# Side-chain swaps in a minibinder against excinuclease ABC subunit C

The target is bacterial excinuclease ABC subunit C, and the sequence used here may represent a single domain of it. Its binding site spans a helix, strands and neighboring loops, with exposed hydrophobic side chains alongside charged ones.

Target sequence: MEFTVYILYSFKTDKYYIGHTGNMDDRLMRHNGGRSTATKSGVPWLLKYTEKYASKTDAYRREMEIKAWKSRKMIESLIFKHSSAGSEHPDH

Starting design, an 88-residue minibinder: SEKEREILEEMIKIVKETIEAMKKEWGNTDTVKEVEEKLKKVKTFEEFREYLKEVIEIFKERDPKHYEYVKEAFTALGKIFEYKLKNQ

Modelled complex:
Amino acid sequence: MEFTVYILYSFKTDKYYIGHTGNMDDRLMRHNGGRSTATKSGVPWLLKYTEKYASKTDAYRREMEIKAWKSRKMIESLIFKHSSAGSEHPDH
Amino acid sequence: SEKEREILEEMIKIVKETIEAMKKEWGNTDTVKEVEEKLKKVKTFEEFREYLKEVIEIFKERDPKHYEYVKEAFTALGKIFEYKLKNQ
Repeated sequence: MEFTVYILYSFKTDKYYIGHTGNMDDRLMRHNGGRSTATKSGVPWLLKYTEKYASKTDAYRREMEIKAWKSRKMIESLIFKHSSAGSEHPDH
Repeated sequence: SEKEREILEEMIKIVKETIEAMKKEWGNTDTVKEVEEKLKKVKTFEEFREYLKEVIEIFKERDPKHYEYVKEAFTALGKIFEYKLKNQ
């Protein structure tokens, strides 16, 4: 079983959203379908970053860590490092 | 149908808001003005599908600096549109 910590970007609002899920495709479409009050105004949301975890607890802990930065610069640095590598896919 | 028309109107609103963000971030360039004017002519589902593809191509040709963002955003809008039509 796999859990994903993700970062979304809204071009429209110029804001990031951080979360975790056991099903990334379903969760992204829920955000983009306007079914979450927290993200409804920012549609379309673009997936910019993922990390994979074997446990929901570890994914949640990481999500909270990233949120605790309260720093756009830190979020963008994390995205750049992985975007330059070109690989957020690979781990099963 | 009425439900389908409501979906089209919602999607057009989202695109209008995205264009306003382009103006804010990049300025109201000739490219941005063109895609805004073309949106006003969209009245059908097929015209909306064609519009989304056309915007991507216009930016590819005329504003390559912003092409990757536009491609990503307008591809996502297309997926959202098809999802809403399918899961009404």

The binder meets the site with two helices. Helix 1 faces target Phe11, Lys12, Asp14 and Val43, while helix 4 runs past target Met29, Asn32, Gly33, Pro44, Leu46 and Lys48. All structures and binding outcomes here are predictions, with no experimental measurements behind them. Each variant is compared with the working design, the best design up to that point.

## W26F

Binder Trp26, in helix 1, rests against target Phe11. The W26F swap in the binding region is predicted to disfavor binding, and Trp26 stays. The variant cannot be placed reliably on the target, so its contacts are unknown. The smaller ring may cover Phe11 less well than the indole does.

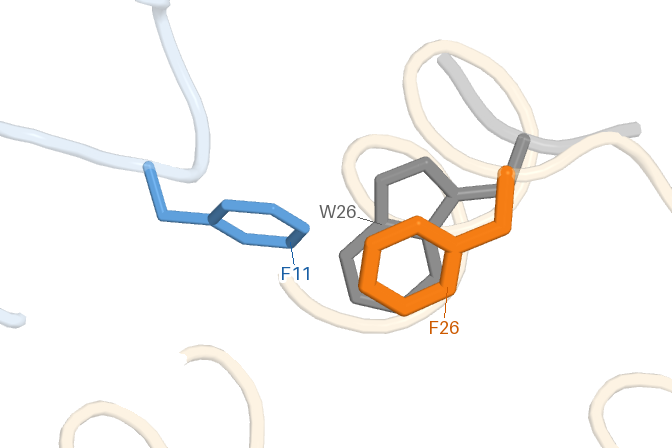
W26F laid onto the earlier design's pose near target Phe11, with the old side chain in gray, the new one in orange and the target residue in blue. The close-ups each come from a single predicted structure, whose polar contacts are dashed; the text counts only contacts that most of the models share.

## A21Q

Binder Ala21, in helix 1, touches target Phe11 and Lys12. A21Q seems to leave predicted affinity intact and is not carried forward. Gln21 meets the same residues, and binder Tyr69 gains contact with target Phe11 and Leu46. The position apparently has room for a longer polar side chain but draws no benefit from it.

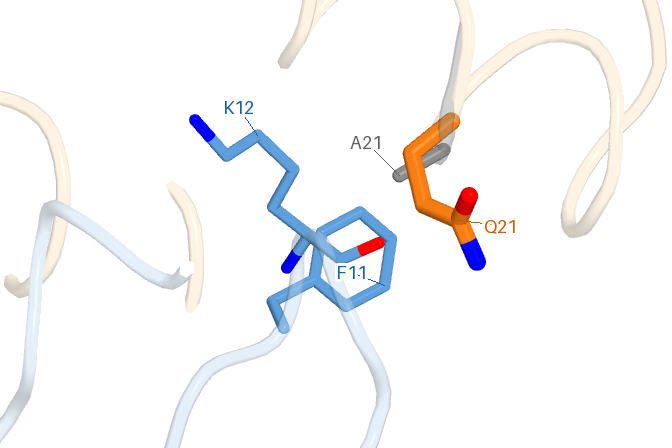
A21Q beside target Phe11 and Lys12.

## K84H

Binder Lys84, in helix 4, hydrogen-bonds to the backbone of target Gly33. Our model suggests that K84H severely hinders recognition of the target, so Lys84 is retained. No dependable bound arrangement emerges. Histidine is shorter and less flexible than lysine and probably cannot reach the same backbone carbonyl.

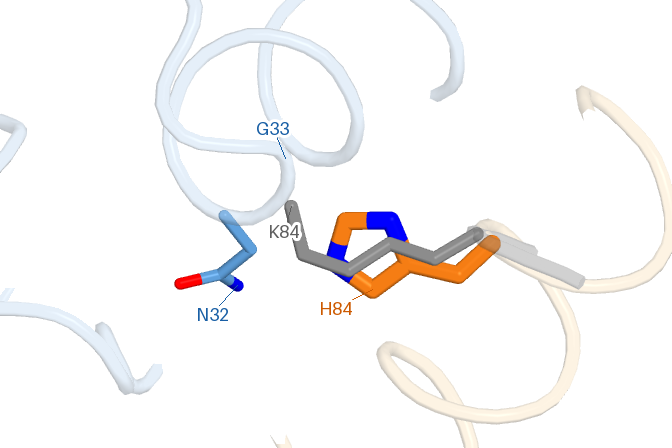
K84H with target Asn32 and Gly33.

## I80M

Binder Ile80, in helix 4, sits against target Asn32 and Pro44. The I80M variant is predicted to bind less tightly than the working design and is set aside. Its placement on the target is uncertain. Since methionine is also hydrophobic, the loss suggests that isoleucine's compact, branched shape matters here.

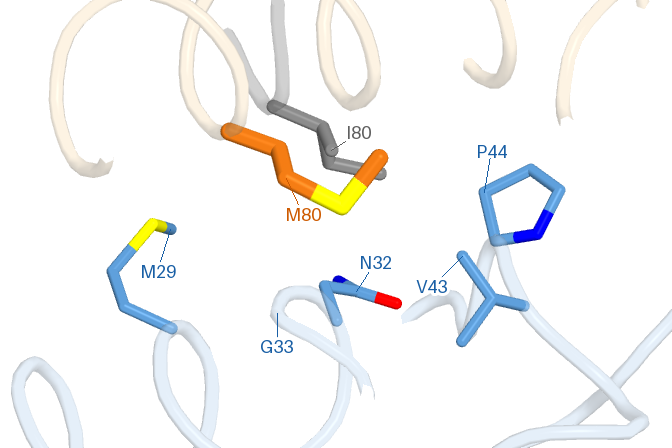
I80M among target Met29, Asn32, Gly33, Val43 and Pro44.

## E25K

Binder Glu25, in helix 1, lies close to target Asp14, which is also negatively charged. The prediction flags E25K as a possible affinity gain, and the swap enters the working design. Lys25 forms a salt bridge with Asp14, lies against target Phe11 and hydrogen-bonds to that residue's backbone. Turning a repulsion into an attraction likely explains much of the gain, with lysine's aliphatic stem adding cover for the ring.

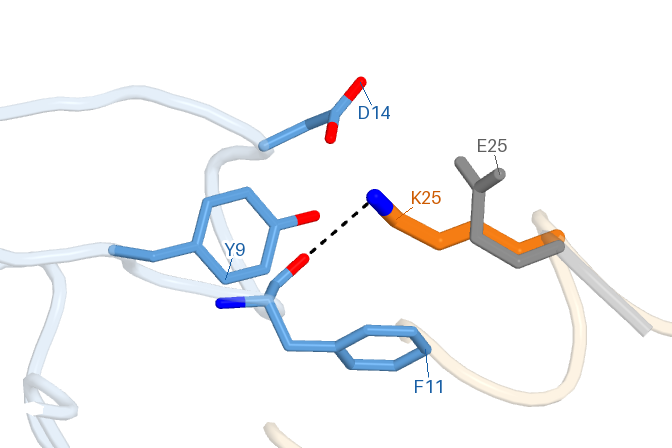
E25K with target Tyr9, Phe11 and Asp14.

## Y69E

In the working design, binder Tyr69 of helix 4 contacts target Phe11 and Leu46. Y69E has a neutral influence on computed binding and is not adopted. Glu69 keeps Phe11 but loses Leu46. Elsewhere, binder Thr18 and Ala73 meet Phe11, and binder Lys25 hydrogen-bonds to target Tyr9. These contacts may offset the missing ring, or the tyrosine may contribute little to begin with.

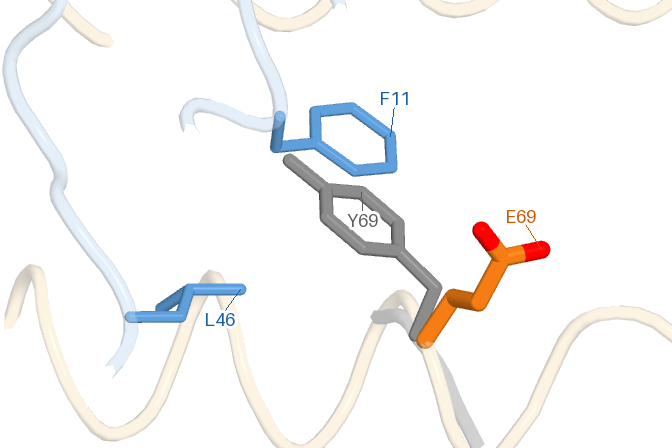
Y69E near target Phe11 and Leu46.

## A73I

Binder Ala73, in helix 4, only grazes target Pro44 and Leu46. A73I seems to enhance predicted affinity and is carried forward with E25K. Ile73 settles against a different target residue, Phe11. The larger hydrophobic side chain probably fills space that alanine leaves open, helping helix 4 bury a ring that helix 1 already contacts.

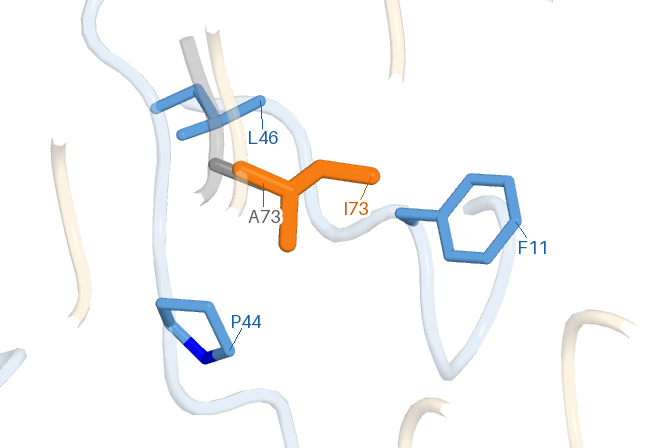
A73I with target Phe11, Pro44 and Leu46.

## I80Y

This swap puts tyrosine where binder Ile80 meets target Asn32 and Pro44. Modelling suggests that I80Y strongly hinders recognition, and Ile80 remains. Tyr80 touches target Asn32, Gly33 and Val43 but not Pro44. Binder Tyr69 gains contact with target Phe11, while binder Lys84 loses its hydrogen bond to Gly33. The bulky ring appears to fit poorly and to disturb that neighboring bond.

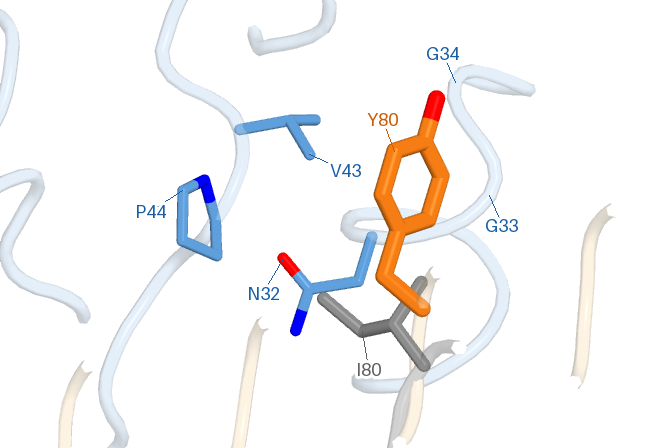
I80Y among target Asn32, Gly33, Gly34, Val43 and Pro44.

## A76M

Binder Ala76, in helix 4, makes only marginal contact with target Pro44 and Leu46. The A76M variant is computed to bind more tightly than the working design, which now becomes E25K/A73I/A76M. Met76 packs against Leu46. Its long, flexible, nonpolar side chain plausibly closes a gap that a methyl group cannot span.

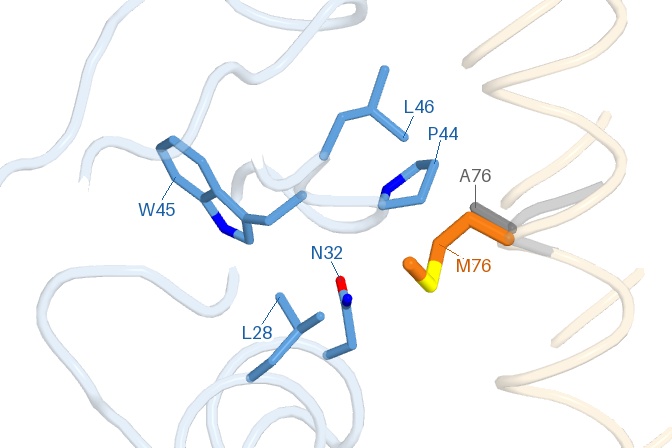
A76M with target Leu28, Asn32, Pro44, Trp45 and Leu46.

## M76R

Arginine next replaces binder Met76, which lies against target Leu46. M76R is flagged for a possible loss of predicted affinity, and Met76 is kept. Arg76 still reaches Leu46, although binder Tyr69 loses a contact with target His92. The likely cost is a charged group beside a hydrophobic surface, so length alone seems insufficient here.

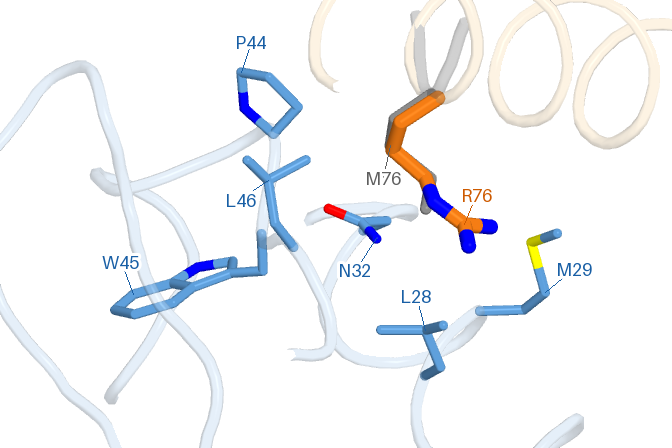
M76R with target Leu28, Met29, Asn32, Pro44, Trp45 and Leu46.

## E72L

Binder Glu72, in helix 4, leans on target Leu46 and forms a salt bridge with target Lys48. E72L is expected to disfavor binding and is dropped. Leu72 cannot pair with the lysine and scarcely reaches Leu46. Losing both interactions probably outweighs the contact that binder Tyr69 gains with target Phe11.

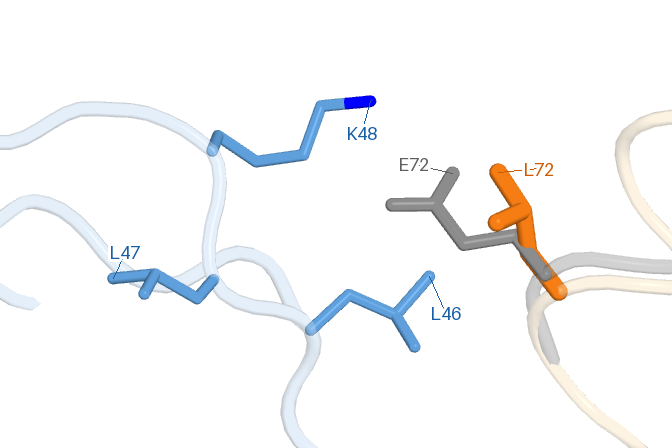
E72L beside target Leu46, Leu47 and Lys48.

## I80E

Glutamate replaces binder Ile80 at its contact with target Asn32 and Pro44. I80E seems to diminish predicted affinity sharply, and the working design is unchanged. Glu80 touches Asn32 and target Gly33 and hydrogen-bonds to the Gly33 backbone, but leaves Pro44. Binder Ile73 and Met76 gain contacts with target Leu46 and Leu28, respectively. These additions apparently cannot repay the lost proline packing and the cost of drawing a carboxylate out of water.

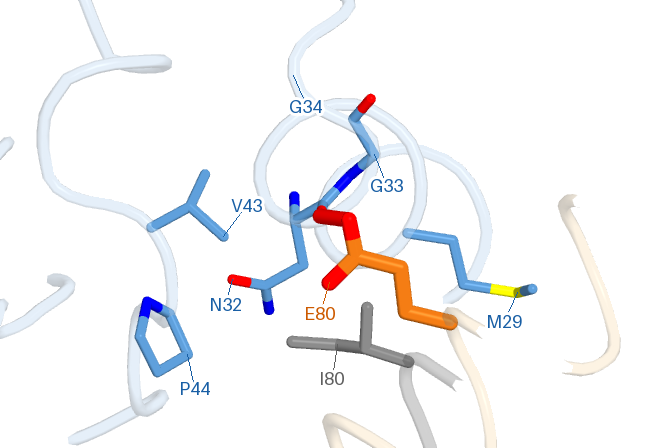
I80E among target Met29, Asn32, Gly33, Gly34, Val43 and Pro44.

## Y83I

Binder Tyr83, toward the end of helix 4, lies against target Met29. Our model suggests that Y83I hinders recognition, so Tyr83 stays. Ile83 still touches Met29, and binder Met76 gains contact with target Asn32, so the contacts do not explain the loss. A broad aromatic face may suit the sulfur-containing side chain better.

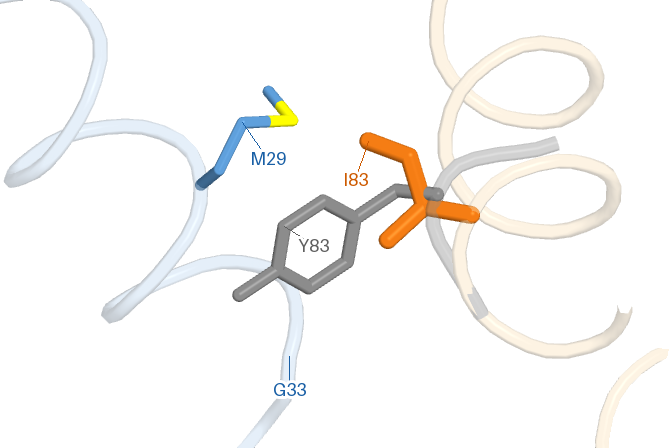
Y83I near target Met29 and Gly33.

## M22A

Binder Met22 is among the helix 1 residues touching target Phe11. The M22A variant is predicted to bind about as tightly as the working design and is not taken up. Ala22 still contacts Phe11, suggesting that the part of the side chain nearest the backbone supplies most of the useful packing.

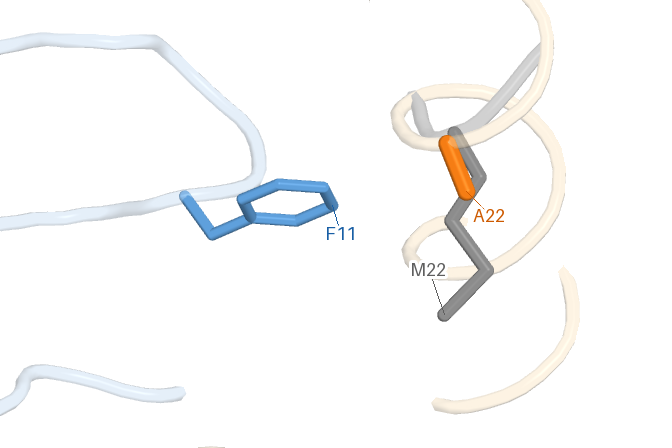
M22A beside target Phe11.

## I80W

Tryptophan takes the place of binder Ile80 against target Asn32 and Pro44. The prediction flags I80W as a possible large loss of affinity, and Ile80 is retained. The variant has no trustworthy pose from which to read contacts. The indole is probably too bulky for this space, in line with the tyrosine result.

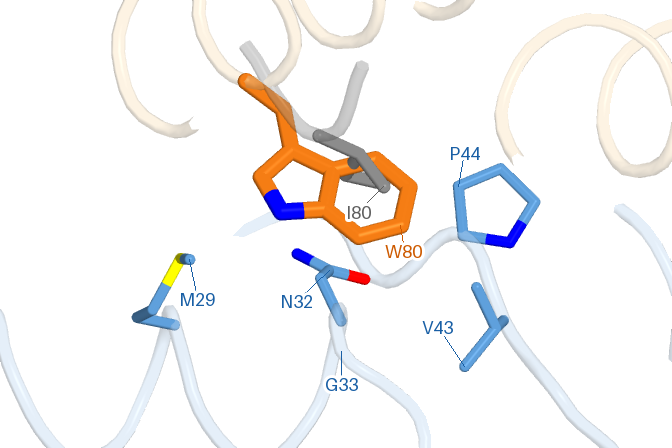
I80W among target Met29, Asn32, Gly33, Val43 and Pro44.

## Y69M

In the current working design, binder Tyr69 engages the target's C-terminal tail, touching His92 and hydrogen-bonding to the backbone of His89 and Asp91. Y69M is predicted to favor binding and joins the working design. Met69 lies against target Tyr9 and Phe11, and binder Met76 gains contact with target Asn32 and Pro44. Nonpolar packing at the main site may be worth more than bonds to a tail that is probably mobile. Glutamate here also reaches Phe11 without a predicted gain, which fits a preference for a hydrophobic chain.

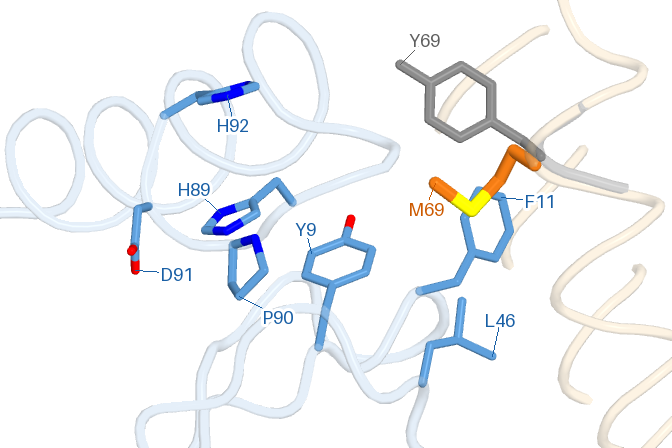
Y69M with target Tyr9, Phe11, Leu46 and His89 through His92.

## K13Q

Binder Lys13, in helix 1, has no persistent contact with the target. K13Q seems to leave computed affinity intact, and Lys13 is kept. Gln13 likewise finds no stable partner on the target, which probably explains why removing the charge matters so little.

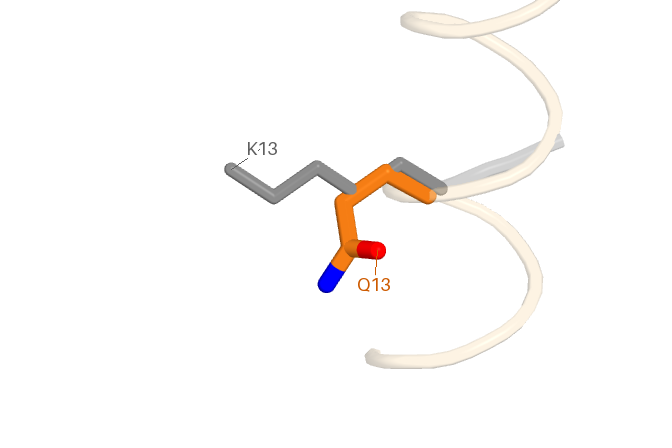
K13Q, with no target residue close enough to be drawn.

## E25K/Y69M/A73I/M76 in place of Ala76: the combined design

The best design overall is E25K/Y69M/A73I/A76M. It is predicted to bind far better than the starting design, and its interface is modelled with confidence.

Final sequence: SEKEREILEEMIKIVKETIEAMKKKWGNTDTVKEVEEKLKKVKTFEEFREYLKEVIEIFKERDPKHYEMVKEIFTMLGKIFEYKLKNQ

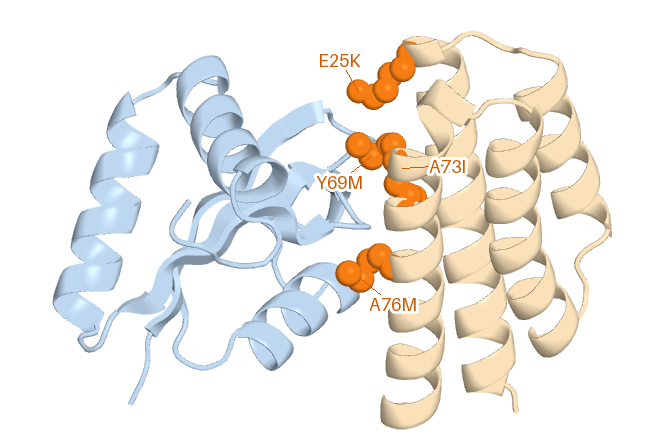
The whole final complex, with the target in pale blue, the binder in pale orange and the side chains that differ from the start as orange spheres.

The predictions favor a binder that surrounds target Phe11 with nonpolar surface. Binder Ala21, Met22, Lys25 and Trp26 approach it from helix 1, and Met69 and Ile73 from helix 4. Position 26 prefers tryptophan to phenylalanine, position 73 isoleucine to alanine, and position 69 a flexible hydrophobic chain. Position 21 tolerates glutamine and position 22 alanine. Farther along helix 4, a long, uncharged side chain at position 76 covers target Pro44 and Leu46, compact Ile80 fits against target Asn32 and Pro44, and aromatic Tyr83 suits target Met29.

Around this packing, the predictions favor matched polar partners: binder Lys25 with target Asp14, binder Glu72 with target Lys48, and binder Lys84 with the backbone of target Gly33. They argue against an acid at binder position 25, leucine at 72, arginine at 76 and isoleucine at 83, and most strongly against histidine at 84 and an aromatic or acidic side chain at 80.